Client: The target is large ribosomal subunit protein uL11 from Methanocaldococcus jannaschii.

Target sequence: MAKEVVEVLVTGGRATAGPPLGPAIGPLGVNVMQVVKEINEKTKDYEGMQVPVKVIVDTETRKFEIEVGIPPTTALIKKELGIETAAHEPRHEVVGNLTLEQVIKIAKMKKDAMLSYTLKNAVKEVLGTCGSMGVTVEGKDPKEVQKEIDAGVYDEYFKEE

Starting minibinder: SKEERDQEAVNEFYRFVGYAYNAAEKKKIFPPESFVEDVLDGLKRYRARPGLKSPEIFEQIDDMIEYLEKLLKRIKEANQ

A model of the two together, with the target as the first chain:
Amino acid sequence: MAKEVVEVLVTGGRATAGPPLGPAIGPLGVNVMQVVKEINEKTKDYEGMQVPVKVIVDTETRKFEIEVGIPPTTALIKKELGIETAAHEPRHEVVGNLTLEQVIKIAKMKKDAMLSYTLKNAVKEVLGTCGSMGVTVEGKDPKEVQKEIDAGVYDEYFKEE
Amino acid sequence: SKEERDQEAVNEFYRFVGYAYNAAEKKKIFPPESFVEDVLDGLKRYRARPGLKSPEIFEQIDDMIEYLEKLLKRIKEANQ
Repeated sequence: MAKEVVEVLVTGGRATAGPPLGPAIGPLGVNVMQVVKEINEKTKDYEGMQVPVKVIVDTETRKFEIEVGIPPTTALIKKELGIETAAHEPRHEVVGNLTLEQVIKIAKMKKDAMLSYTLKNAVKEVLGTCGSMGVTVEGKDPKEVQKEIDAGVYDEYFKEE
Repeated sequence: SKEERDQEAVNEFYRFVGYAYNAAEKKKIFPPESFVEDVLDGLKRYRARPGLKSPEIFEQIDDMIEYLEKLLKRIKEANQ
């Protein structure tokens, strides 16, 4: 039994038969257009975001399965803000602001995929990404929010879950 | 069948486009301009063949053409 796994990033709902997908799977003998259609169906909730997708091809039967991953944290932040680009110079440029509730929402999506993470740790990871993108949280530097979380300032936010 | 032969030809174009894509996007080294031009010409000539009627074949060809035209533009601008 020979199964090939092709892992690509696609723009949700906008996968095409061009590179990288078509060249990766066409030579395996799978129906490229059926793969494209199924990816677009399964990623329609991630419209416009970079989404990791695994195409699992049985090379004997030429059947396939699609597994949709969780988008990168940067993509989830961009969608929440309604922007397409991060800051080029995060220390000198702010491209948006999130509430801590929005950060927790993103963290929960990521935590469900990572069984070993606590919610607080997942939130701190999202805050780190916000910092690298030039995104403030609660109107301040995400590093300050991380310190406040460690100090228990926002513990009520984590109990409401 | 005729559609199977067309798909086999499309799969060969995928191998060439895959080479160009990997060079330009993963290795960050543009493929030769003439290689991109030759593949692009082949795709356009195949698209123009009498009797080619499958919408799925056209869409695959057109998606490859779109990528290669953008890549060729990037190569030409970099050479200026």

Consultant: Every structure and every effect on binding here is a computational prediction, not a measurement.

Client: The first binder mutant is G18A/M64L. G18, in helix 1, only grazes target P23, and M64, in helix 3, has no lasting contact. What happens?

Consultant: Predicted binding is essentially unchanged, so the starting design remains the incumbent. A18 rests against target P23 and L64 skims the target, but binder N11 loses target G26 and binder V17 loses target P19. The gains and losses may cancel.

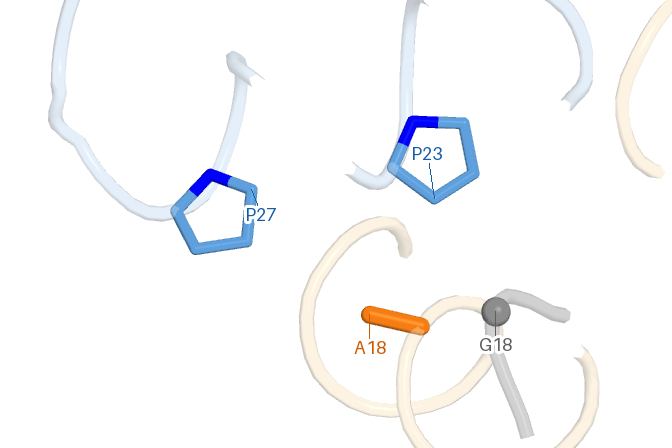
G18A near target P23 and P27, with the old side chain gray, the new one orange and target residues blue. Throughout, dashed lines are the polar contacts of just the one model drawn; the text follows the consensus of the predictions, so the two can differ.

Client: What about D63Q/Y67V, in helix 3? D63 touches target A17 and hydrogen-bonds to its backbone, while Y67 lies against target P19.

Consultant: Computed binding goes down. Q63 touches target A17 and G18 without the hydrogen bond. V67 still reaches P19, but valine probably covers a proline less well than an aromatic ring does, although neither mutation is isolated here.

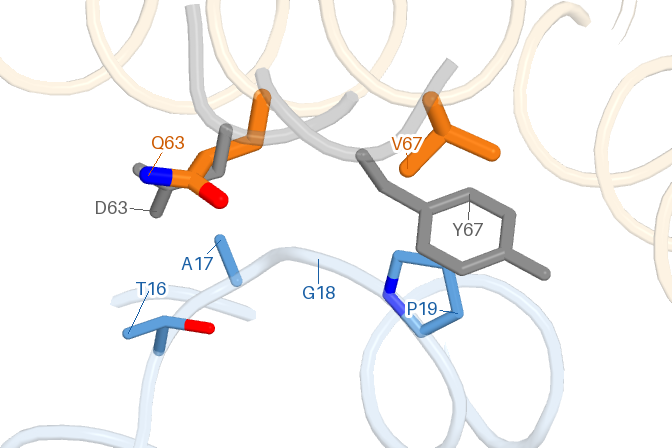
D63Q/Y67V with target T16, A17, G18 and P19.

Client: And R15K? This helix 1 arginine leans on target P27.

Consultant: Predicted binding stays about level. Lysine keeps the P27 contact, plausibly because both side chains offer a long aliphatic stem, though binder N11 lets go of target G26.

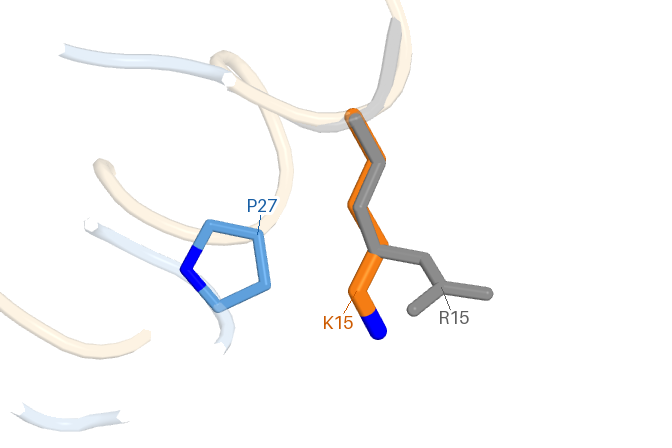
R15K beside target P27.

Client: Next is R15K/E56D. Besides R15 on target P27, this involves E56 in helix 3, which touches target M33 and forms a salt bridge with target K37.

Consultant: Predicted binding is improved, and this mutant becomes the incumbent. Both positions keep their partners. Since R15K alone makes little difference, E56D seems responsible, by itself or together with the lysine. A shorter acid might hold the salt bridge with less flexibility, but the contacts show no clear cause.

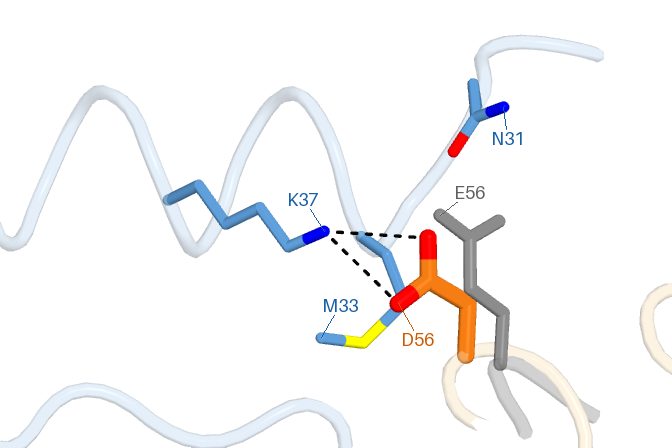
E56D with target N31, M33 and K37.

Client: From there, what does D56W/Q60L/Y67I do? D56 meets target M33 and K37, Q60 touches target A17 and M33, and Y67 covers target P19.

Consultant: This is expected to be a far weaker binder. It has no reliable placement on the target, so its contacts cannot be read. Removing a salt bridge, a polar amide and an aromatic ring together may be too much for helix 3.

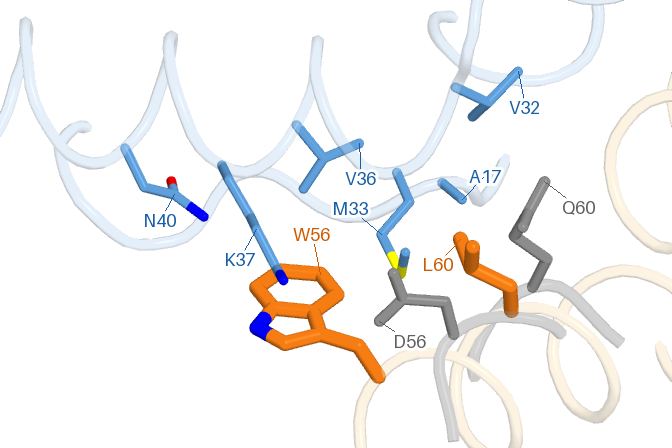
D56W/Q60L with target A17, V32, M33, V36, K37 and N40.

Client: How about I29L/A48K/R74K? These lie in a loop, helix 2 and helix 3, respectively, and none holds a target contact.

Consultant: Computed binding hardly moves, and the incumbent stays. The new side chains do not engage the target either, which probably explains it.

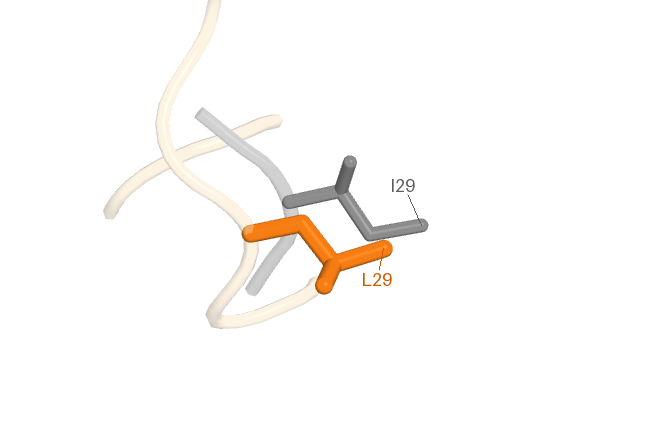
I29L, with no target residue near enough to draw.

Client: Then G18A/D63I/K76E. G18 brushes target P23, D63 bonds to the backbone of target A17, and K76, in helix 3, has no regular partner.

Consultant: Predicted binding is much weaker. The binder shifts, putting A18 on target G26 and P27 and taking binder Y14 off target P23. I63 touches target A17 without a hydrogen bond, and E76 stays out of contact. A new salt bridge from binder E12 to target R62 apparently cannot compensate. The shift may be the problem, but it cannot be pinned on one mutation.

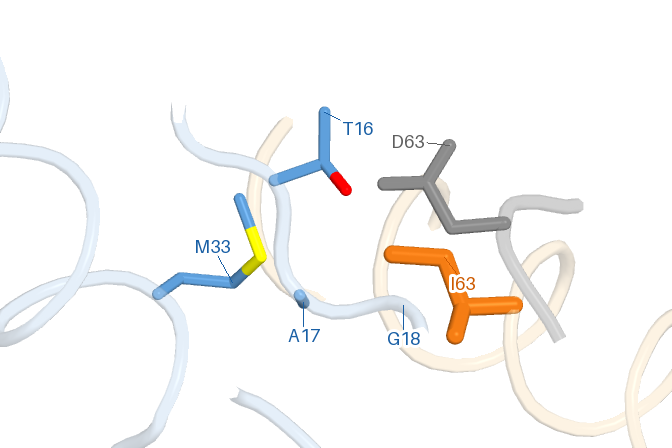
D63I with target T16, A17, G18 and M33.

Client: What of Y14N? From helix 1, Y14 hydrogen-bonds to the backbone of target A17 and sits among target G22, P23, P27 and V32.

Consultant: Computed binding goes down sharply, and no dependable bound arrangement emerges. Asparagine is probably too short and polar to cover that largely nonpolar patch while also reaching the backbone.

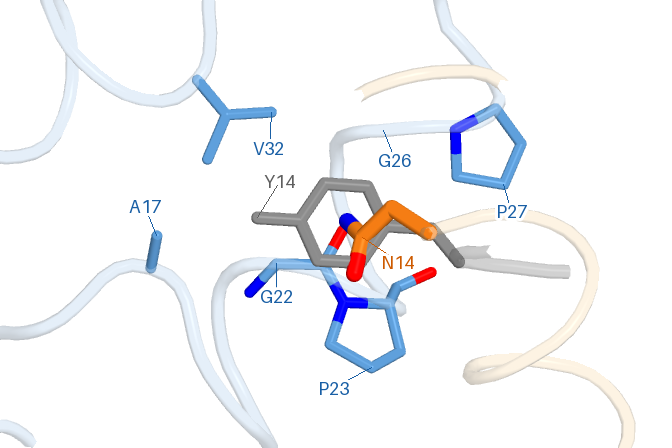
Y14N with target A17, G22, P23, G26, P27 and V32.

Client: And Y67F, where the tyrosine rests on target P19?

Consultant: Predicted binding is slightly reduced. Phenylalanine still lies on P19, suggesting that the ring does most of the work. The contacts do not explain the small cost of losing the hydroxyl.

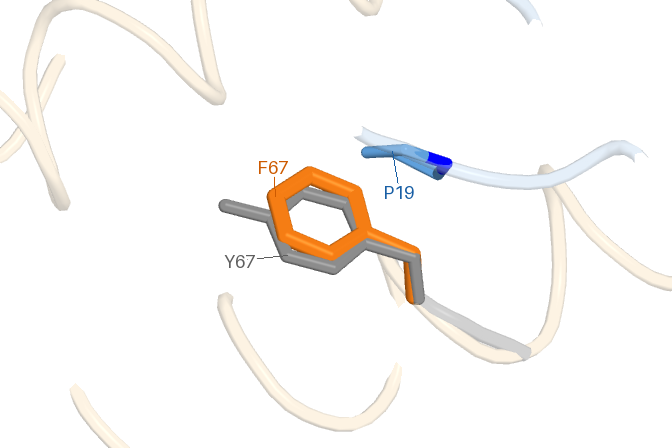
Y67F beside target P19.

Client: Now Y21W/Q60I. Y21, in helix 1, covers target P19 and P20, and Q60 touches target A17 and M33.

Consultant: This mutant is expected to be a weaker binder. Both replacements keep those partners, yet binder N11 loses its hydrogen bond to target G26, and binder Y14 trades target P27 for G26. The larger ring or the branched isoleucine may nudge helix 1 out of place.

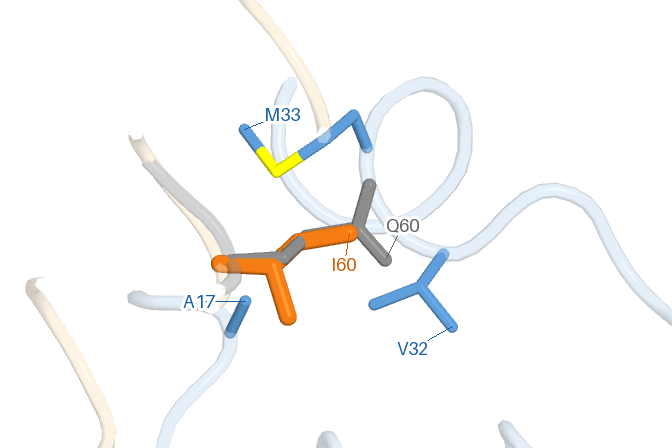
Q60I with target A17, V32 and M33.

Client: What follows from V17W/E59D/D63L? Binder V17, in helix 1, touches target P19 and P23. In helix 3, E59 meets target M33 and D63 bonds to target A17.

Consultant: Predicted binding is greatly reduced, leaving no trustworthy complex to inspect. Tryptophan may be too bulky for the space valine occupies by the prolines, though the other mutations could contribute.

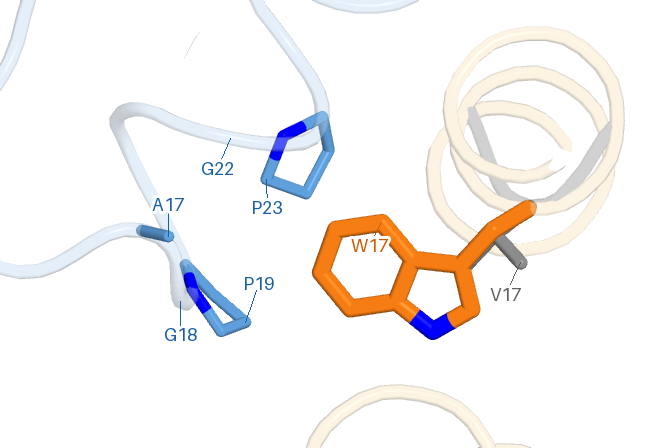
V17W, with the old binder laid onto the new pose, near target A17, G18, P19, G22 and P23.

Client: What about G18A alone, at the glycine that just reaches target P23?

Consultant: Predicted binding is stronger, so G18A joins R15K/E56D in the incumbent. A18 settles on P23. Binder Q7 gains target N31, Y14 gains target G26, and N11 moves its hydrogen bond from the backbone of target G26 to that of V30. The methyl group probably fills a small gap, and alanine also favors a helix more than glycine does. Its companions in the earlier mutants seem to mask this benefit.

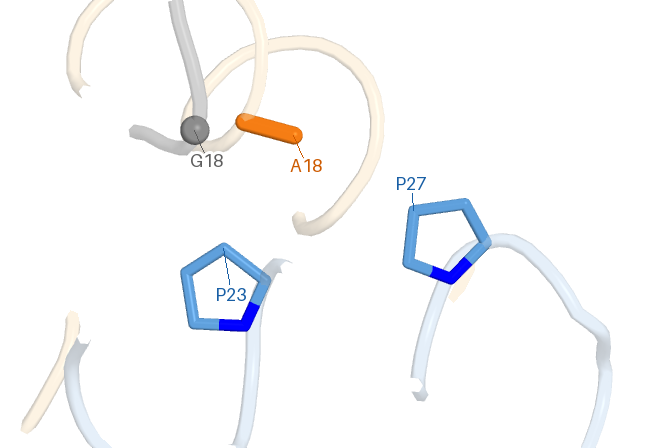
G18A with target P23 and P27.

Client: Next, I29L/E66D. Neither the loop isoleucine nor the helix 3 glutamate has a consistent target partner.

Consultant: Predicted binding is effectively unchanged, and neither mutation is kept. Both residues remain off the interface, where such conservative swaps probably matter little.

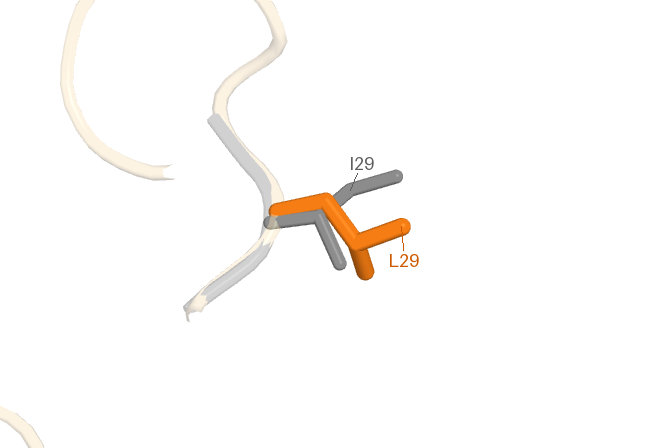
I29L, with no target residue in drawing range.

Client: And K28G/K53D/D63A? Both lysines are in loops, without stable target contacts, while D63 has its hydrogen bond to target A17.

Consultant: Computed binding goes up slightly, and all three mutations enter the incumbent. A63 touches target A17 without the hydrogen bond, so that bond appears dispensable. The loop residues still do not engage the target. Binder N11 regains its bond to target G26, and Q60 exchanges target A17 for V32. No single mutation can take the credit.

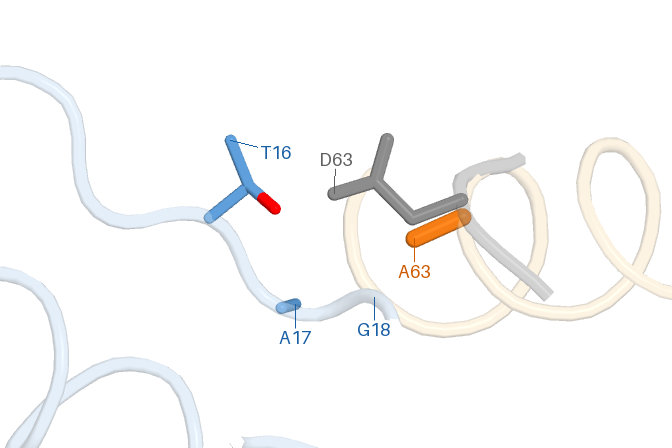
D63A with target T16, A17 and G18.

Client: How does E8Y/Y14L fare? E8, in helix 1, forms a salt bridge with target R62. Y14 bonds to target A17 and contacts target G22, P23, G26, P27 and V32.

Consultant: Predicted binding is far weaker. Y8 finds no lasting partner, and L14 retains only G22 and P23. As with Y14N, losing the tyrosine's ring and hydroxyl is a likely cause, though the missing salt bridge may add to it.

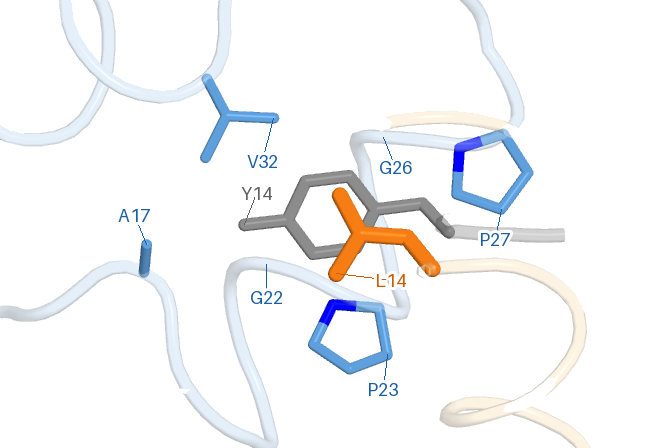
Y14L with target A17, G22, P23, G26, P27 and V32.

Client: What about A63I, where the alanine touches target A17?

Consultant: Computed binding is about the same, so alanine stays. Isoleucine reaches target G18 as well as A17, while binder Q60 loses target V32. The position seems to tolerate extra bulk without rewarding it, which suggests that isoleucine alone does not explain the result for G18A/D63I/K76E.

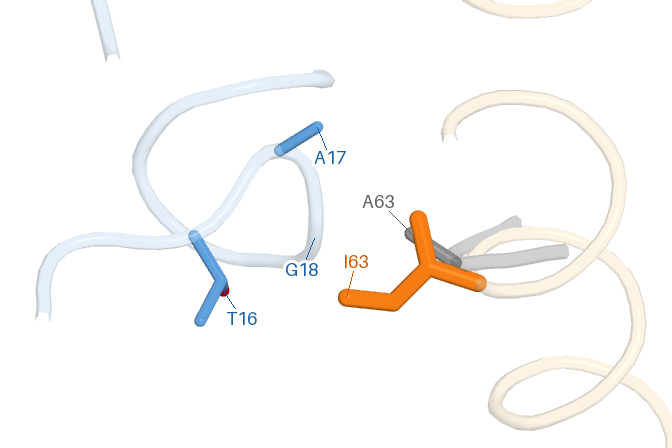
A63I with target T16, A17 and G18.

Client: Which design is best overall?

Consultant: The incumbent carrying R15K/G18A/K28G/K53D/E56D/D63A, which is expected to be a far stronger binder than the starting design.

Its sequence: SKEERDQEAVNEFYKFVAYAYNAAEKKGIFPPESFVEDVLDGLKRYRARPGLDSPDIFEQIDAMIEYLEKLLKRIKEANQ

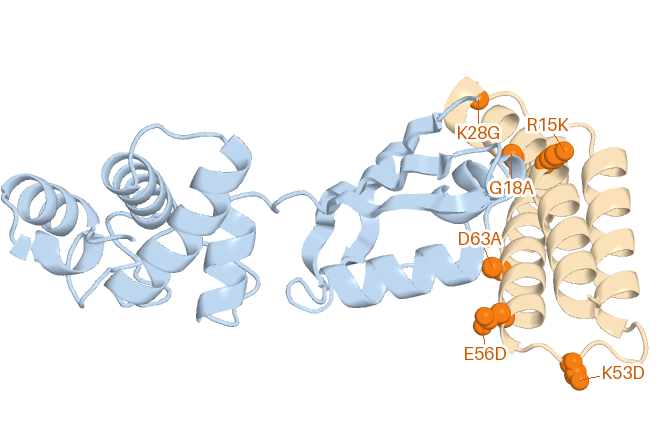
The whole final complex, with the target pale blue, the binder pale orange and side chains that differ from the start as orange spheres.

Client: So what does this target want from a binder?

Consultant: The predictions favor close coverage of its proline- and glycine-rich surface by binder helices 1 and 3. Binder Y14 is central, laying its ring against the target helix around P23 and P27 and bonding to the backbone of target A17. Tyrosines at binder positions 21 and 67 cover target P19, a small alanine at 18 fits against target P23, and lysine or arginine at 15 suits target P27.

Around that core, the favored design uses polar side chains. Binder N11 bonds to the target backbone, E8 pairs with target R62, and the short acid D56 pairs with target K37, while E59 and Q60 lie against target M33. Binder position 63 needs no hydrogen bond and accepts alanine or isoleucine.

The predictions argue against replacing binder Y14. Less certainly, because those mutations come in groups, they also disfavor branched aliphatic residues at 60 or 67 and tryptophan at 17, 21 or 56.